# Editing a minibinder against a condensation domain-containing protein

Let us begin with a tryptophan. It sits on a strand of our target, a condensation domain-containing protein from Eubacteriales, and offers its broad ring to an approaching binder. The site around it takes in neighbouring strands, loops and a stretch of helix.

Here is the target sequence, possibly a single domain of the protein: MLKLWGKLIKHHKIIRDAVLDTALTDDSARTVRAALNDFALALDIARPIWLPKNEADLTRFIVTRFYPDQFMESVDFDWLEIEIIGDDRKKN

And here is our starting minibinder, 87 residues long: GEEELEATLDELDELLEAAEERGLEDIVSIAEYAHTDAIREVQISKGLNYPESKKSHDKFIDEHEDEVNEALKKRIDRLKKELEEAQ

A model of the two together, with the target as the first chain:
Amino acid sequence: MLKLWGKLIKHHKIIRDAVLDTALTDDSARTVRAALNDFALALDIARPIWLPKNEADLTRFIVTRFYPDQFMESVDFDWLEIEIIGDDRKKN
Amino acid sequence: GEEELEATLDELDELLEAAEERGLEDIVSIAEYAHTDAIREVQISKGLNYPESKKSHDKFIDEHEDEVNEALKKRIDRLKKELEEAQ
């Protein structure tokens, strides 16, 4: 299980958030990408476009951002940030 | 205080813009997550779990603004040196 924290950020403050527990499929980046529809529903936003930088940032920083130009509709936040805050594989 | 952290975050934003204008992708990436990383550093130093909500996050920031600001300034100083060395 991975625990994922999705945050909508405006002026460096969280304006809305959601936490999802999700089954790990292949690797962390693919698991987060697969969770984007669930975050879109929980946060009441459009699903963002996934870019190669999103995968790279998750690998390097365990967090990734989606900017307004990754959404098909105009958005009222500066970015969506998804952070891995729990990984059951590392508790052993 | 709050005004000091806001000013530091403004400085981070300016640094990020400067790195973006120069196409310095590695510095841009580090700057993007510097605030989150600074918060995690302070949380770890206090033996606290990562927040799982906006409420817990905001309370932590309110309680530890000075330490978060100091951790963030450390990261900004490091990034400024990298920006100068990239010239």

All structures here are modelled, and every effect comes from computed scoring of the interface, not from experiment.

The binder's first helix lies against target H12. Its second helix meets the target around F61 and reaches across to E83. The following loop and third helix cover our tryptophan, W5, and target I14 and I85. Every edit is to the binder, and each mutant is made from and compared with the current lead, the best design so far.

## D13->S/S53->V

Our first mutant, D13->S/S53->V, scores below the starting design. In the first helix, binder D13 hydrogen-bonds to target H12 and rests against it, whereas serine here keeps no lasting contact. In the loop, valine loses the light touch of S53 on target W5 and D17. Next door, binder E52 lets go of target K3 and I85, and new contacts along the second helix apparently do not compensate. This mutant alone cannot tell us which edit is responsible.

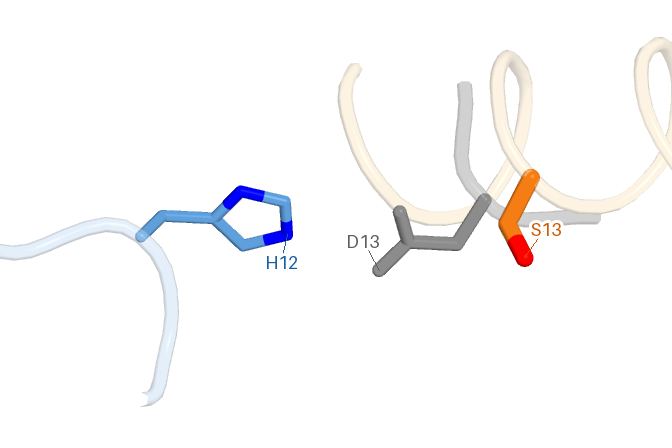
D13->S beside target H12, with the old side chain in gray, the new one in orange and the target in blue. Throughout, dashed lines are the polar contacts of just the one model drawn; the text counts only contacts that most of the models share.

## T36->V

T36->V is predicted to be beneficial. The threonine, in the second helix, hydrogen-bonds to target E81, while valine only brushes target V63, E81 and E83. Meanwhile, binder R40 gains a hydrogen bond to the backbone of target I62, and binder E52 a salt bridge with target K3. Valine keeps threonine's shape with a methyl in place of the hydroxyl, which may let its neighbours settle better. This mutant becomes the current lead.

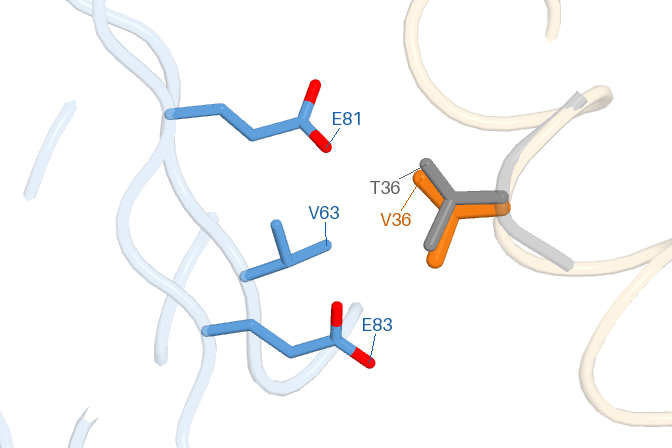
T36->V with target V63, E81 and E83.

## L9->T/S53->L

The pair L9->T/S53->L scores far below the current lead. Threonine in the first helix still lies against target H12, as leucine does, and the new loop leucine grazes target W5 and I85. The losses are elsewhere: binder Y50 leaves target W5, binder D13 stops leaning on target H12, and binder R40 loses its bond to target I62. Both mutants with a greasy residue at 53 suffer, hinting that the loop dislikes one there, though neither isolates it.

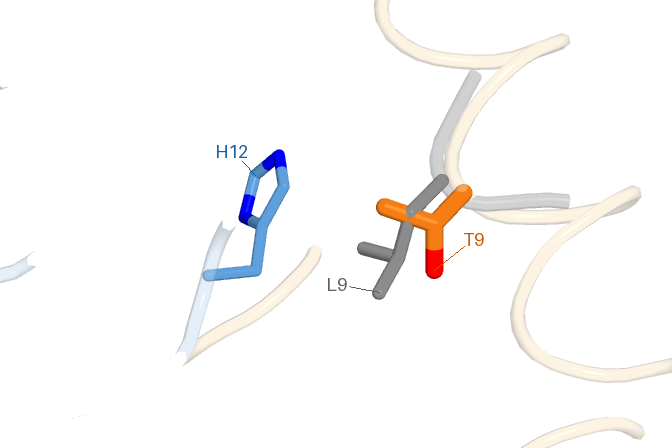
L9->T next to target H12.

## S53->E

S53->E is predicted to be neutral. Glutamate, like serine, only skims target W5 and D17. The position evidently accepts a longer, charged side chain but gains nothing, so serine stays.

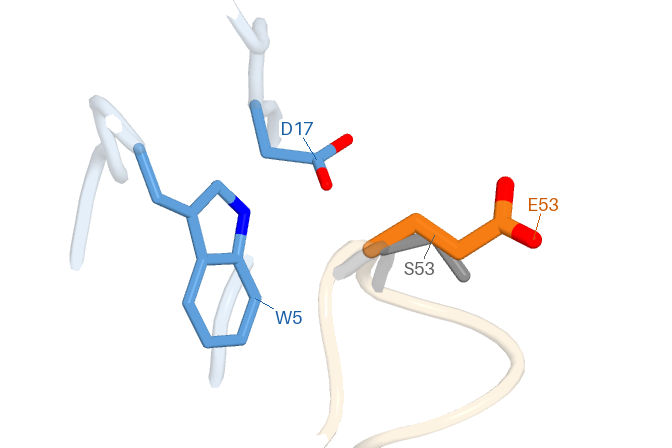
S53->E with target W5 and D17.

## H57->I

Moving to the third helix, H57->I scores level with the current lead. Histidine lies against target W5 and I14, and isoleucine keeps only W5. The I14 contact from this position therefore looks dispensable, but the edit is not carried forward.

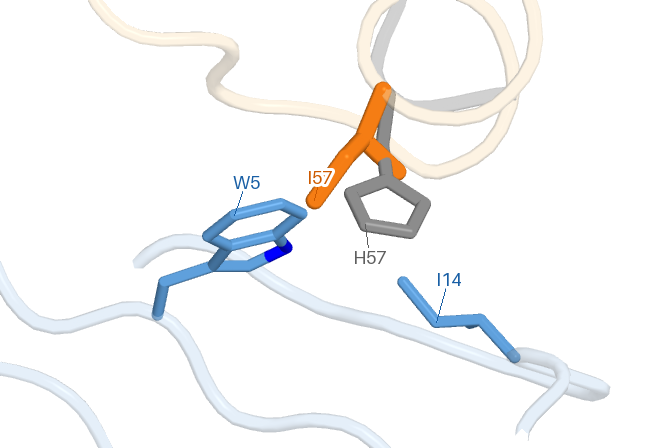
H57->I with target W5 and I14.

## Y33->H

For Y33->H, the predicted effect is deleterious. This second-helix tyrosine nestles among target D57, F61, V63, T64 and R65, hydrogen-bonding to D57 and the R65 backbone. Histidine bonds to the V63 backbone instead and no longer reaches T64 or R65. Binder R40 also loses its hold on the target backbone. The smaller ring probably cannot span a site that suits both tyrosine's flat face and its hydroxyl tip.

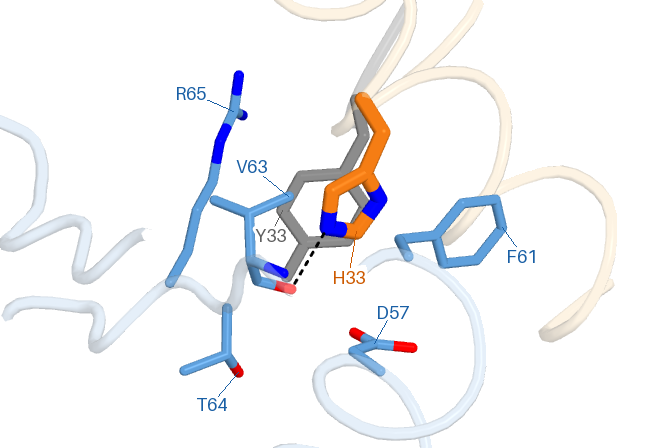
Y33->H among target D57, F61, V63, T64 and R65.

## L9->D

Back in the first helix, L9->D scores about the same as the current lead. Aspartate rests against target H12 just as leucine does, suggesting that this contact needs no hydrophobic side chain. We keep leucine.

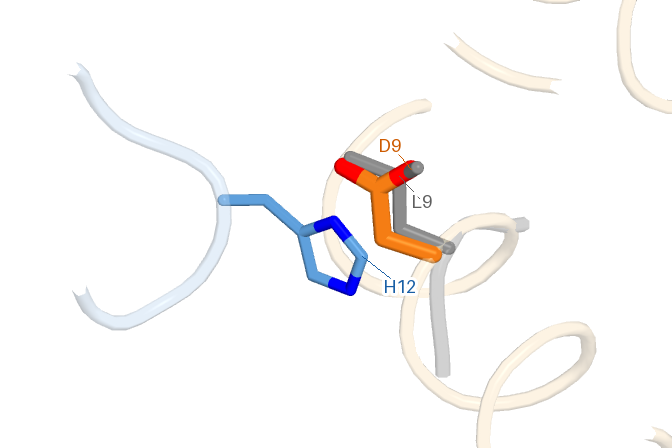
L9->D next to target H12.

## R40->Y/K54->V

R40->Y/K54->V is predicted to be strongly deleterious. From the second helix, arginine forms a salt bridge with target E83 and hydrogen-bonds to the backbone of target F61 and I62; tyrosine finds no stable partner. From the third helix, lysine lies along target I14 and I15, bonds to the I14 backbone, and uses its own backbone to bond to target D17; valine merely rests against D17. The binder loop loses contacts too. Long, flexible hydrogen-bond donors seem suited to these spots, although we cannot divide the blame.

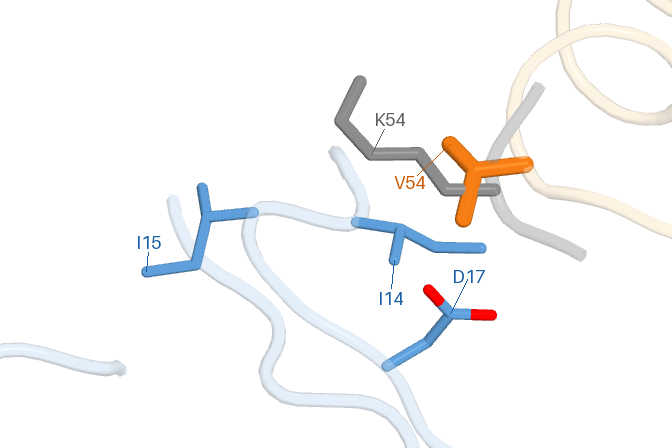
K54->V with target I14, I15 and D17.

## L79->I

The prediction for L79->I is neutral. Neither isomer engages the target from this far along the third helix. Binder R40 loses its bond to the target I62 backbone at no evident cost, and the current lead stands.

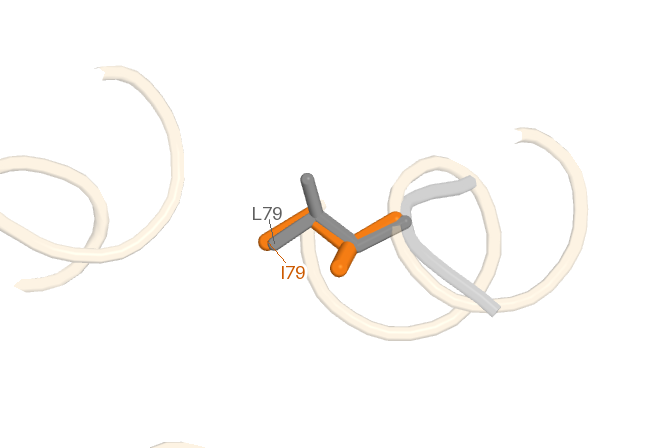
L79->I, with no target residue near enough to draw.

## V36->G/K54->Y

With V36->G/K54->Y, the design scores far below the current lead. Glycine gives up valine's light contacts and may loosen the second helix. Tyrosine at 54 abandons target I14, I15 and D17 for W5, V19 and I85. The whole binder shifts, with its R40 losing the target backbone and its Y50 losing target W5. Either edit could drive that movement.

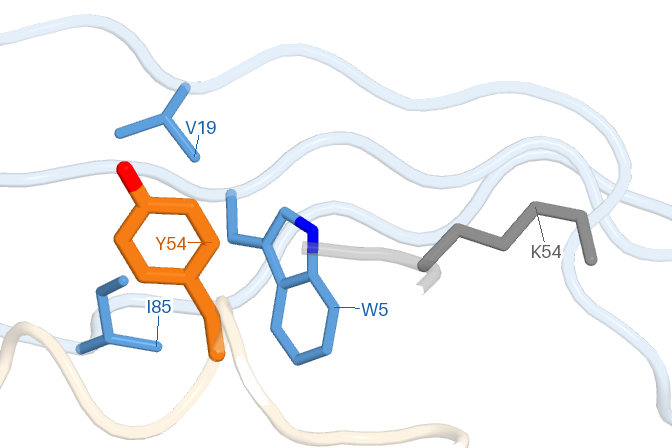
K54->Y with target W5, V19 and I85, the old binder overlaid on the new pose.

## D13->S

On its own, D13->S is predicted to be neutral and is not kept. Serine still hydrogen-bonds to target H12, though it no longer presses against the ring. That turns suspicion toward S53->V in our first mutant, with the caveat that the current lead has since changed at position 36.

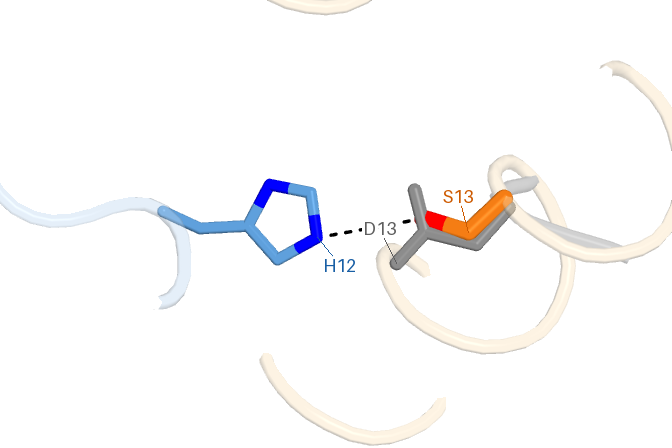
D13->S beside target H12.

## K54->Y/H57->M

K54->Y/H57->M scores below the current lead. Tyrosine again trades lysine's hydrogen bonds for contact with target W5, V19 and I85, while methionine keeps target W5 and loses I14. Binder Y50 comes off W5 and binder E52 off I85, so the new ring may compete with the loop for the same surface. Since isoleucine is tolerated at 57, the edit at 54 is the likelier cause.

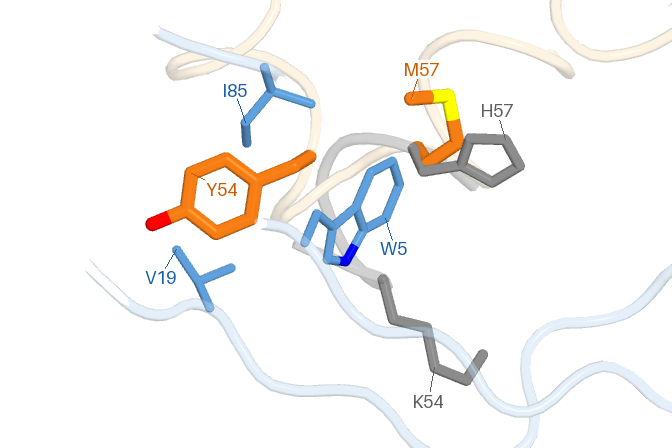
K54->Y/H57->M with target W5, V19 and I85, the old binder overlaid on the new pose.

## Y50->N/K54->V

A strongly deleterious effect is predicted for Y50->N/K54->V. The loop tyrosine covers target W5, E83 and I85 and hydrogen-bonds to E83; the small asparagine holds none of them. Valine at 54 touches target W5 and D17 without lysine's hydrogen bonds, and binder E52 loses its salt bridge to target K3. Both edits plausibly weaken the modelled grip on the strands, in unknown proportions.

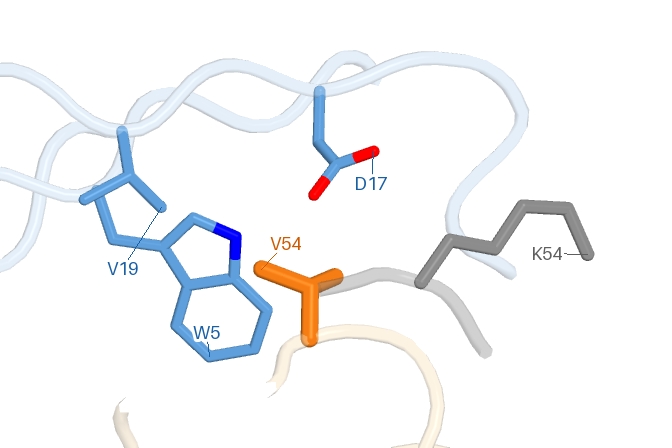
K54->V with target W5, D17 and V19, the old binder overlaid on the new pose.

## Y33->Q/V36->R

Y33->Q/V36->R scores far below the current lead. Of the tyrosine's partners, glutamine retains only target F61. The new arginine forms a salt bridge with target E83, but binder R40 loses its bonds to the target backbone and binder H57 leaves target W5. Losing the ring probably hurts, and arginines a helical turn apart may compete for E83, though the effects cannot be separated.

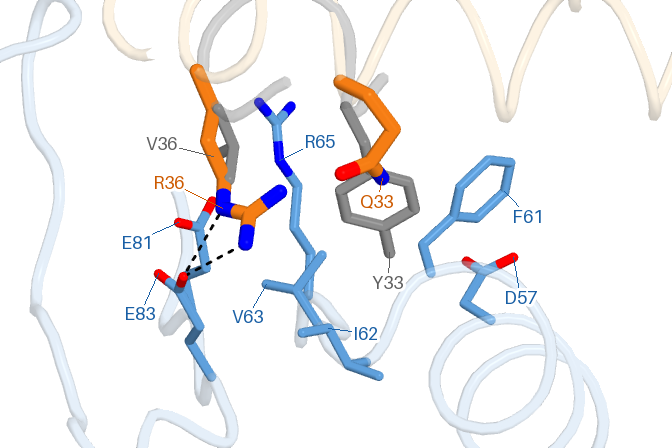
Y33->Q/V36->R with target residues including D57, F61, R65 and E83.

## E52->Q/S56->E

E52->Q/S56->E scores above the current lead. In the loop, glutamine stays against target K3 and I85 but gives up glutamate's salt bridge with K3. Position 56, in the third helix, has no persistent target contact before or after. The contacts do not explain the gain, and neither edit can claim it alone. Both go forward into the current lead.

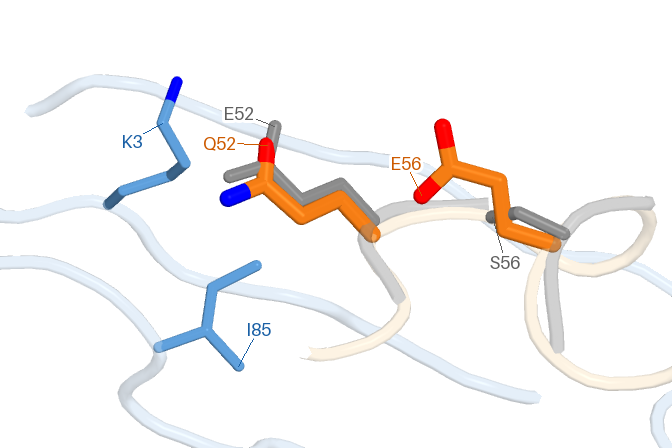
E52->Q/S56->E with target K3 and I85.

## I30->E

I30->E comes out as neutral in the prediction. The second-helix isoleucine only grazes target R60 and F61, whereas glutamate forms a salt bridge with R60 and settles against F61. Perhaps the cost of taking the charges partly out of water cancels their attraction. Isoleucine stays.

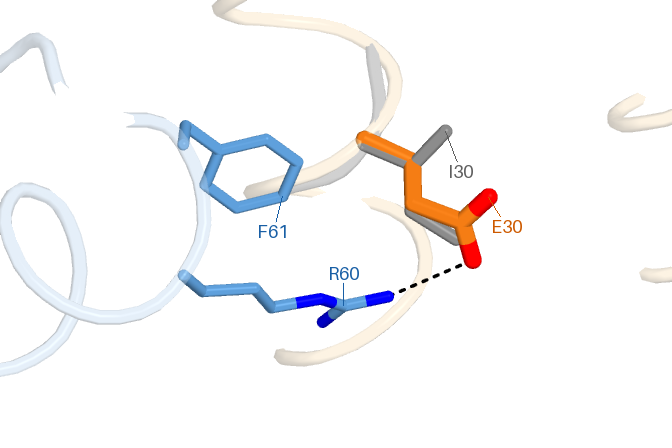
I30->E with target R60 and F61.

## D37->F/Q43->S

The mutant D37->F/Q43->S scores on a par with the current lead. Neither original second-helix residue engages the target, nor does the serine, but phenylalanine meets target F61. Binder K54 also picks up target I15, while binder D26 and S29 lose their polar links to target R60 and K53. Gains and losses may balance, and neither edit is kept.

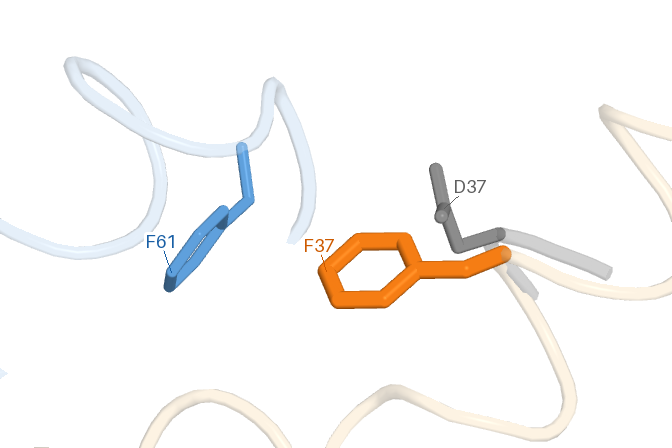
D37->F next to target F61.

## E2->L/I30->E

E2->L/I30->E is predicted to be neutral. Leucine, at the start of the first helix, drops a faint contact with target K13. Glutamate at 30 again pairs with target R60 and leans on F61, again without evident benefit, so the current lead is unchanged.

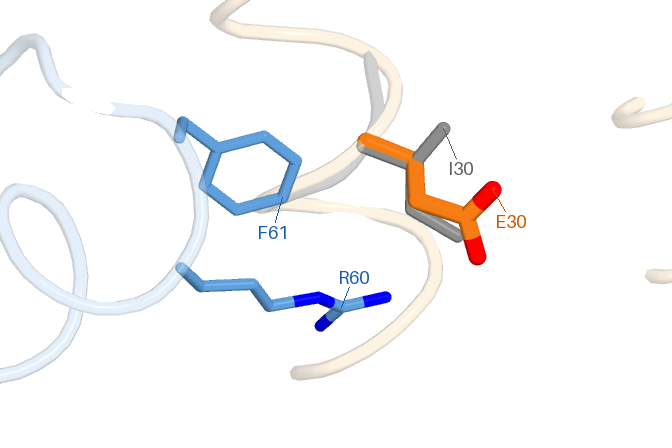
I30->E beside target R60 and F61.

## What this target wants from a binder

The best design overall carries T36->V/E52->Q/S56->E. It scores above the starting design, and its interface is predicted with confidence.

Here is its sequence: GEEELEATLDELDELLEAAEERGLEDIVSIAEYAHVDAIREVQISKGLNYPQSKKEHDKFIDEHEDEVNEALKKRIDRLKKELEEAQ

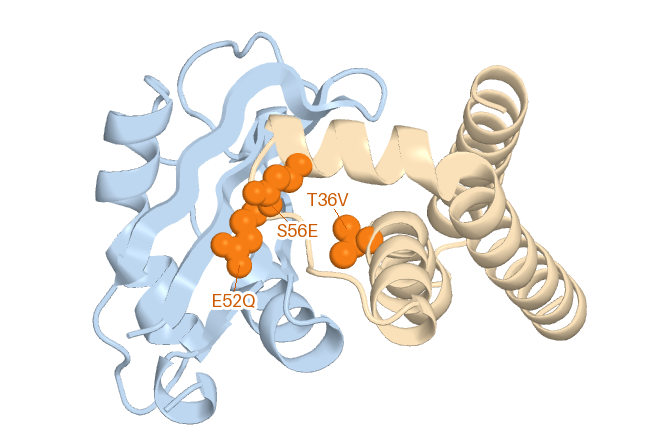
The whole final complex, with the target in pale blue, the binder in pale orange and the side chains that differ from the start as orange spheres.

So what do the predictions favor? On the binder's second helix, they favor tyrosine at 33, with its ring against target F61 and hydrogen bonds to target D57 and the R65 backbone. At 36 they prefer a compact, nonpolar valine to threonine. Single edits support both choices.

Paired edits point, less directly, to the binder's other anchors: arginine at 40 for target E83 and the backbone of F61 and I62, tyrosine at 50 over target W5 and I85, and lysine at 54 along target I14. Glutamine at 52 and glutamate at 56 are favored together. Binder positions 9, 13, 30, 57 and 79 each tolerate the single edit tried there.

The predictions argue against a smaller residue at 33, and against combinations that replace K54 with valine or tyrosine or put a greasy side chain at 53. An extra salt bridge to target R60 brings no predicted gain. Above all, they favor keeping the side chains that both lie against the target and hydrogen-bond to it, especially to its backbone.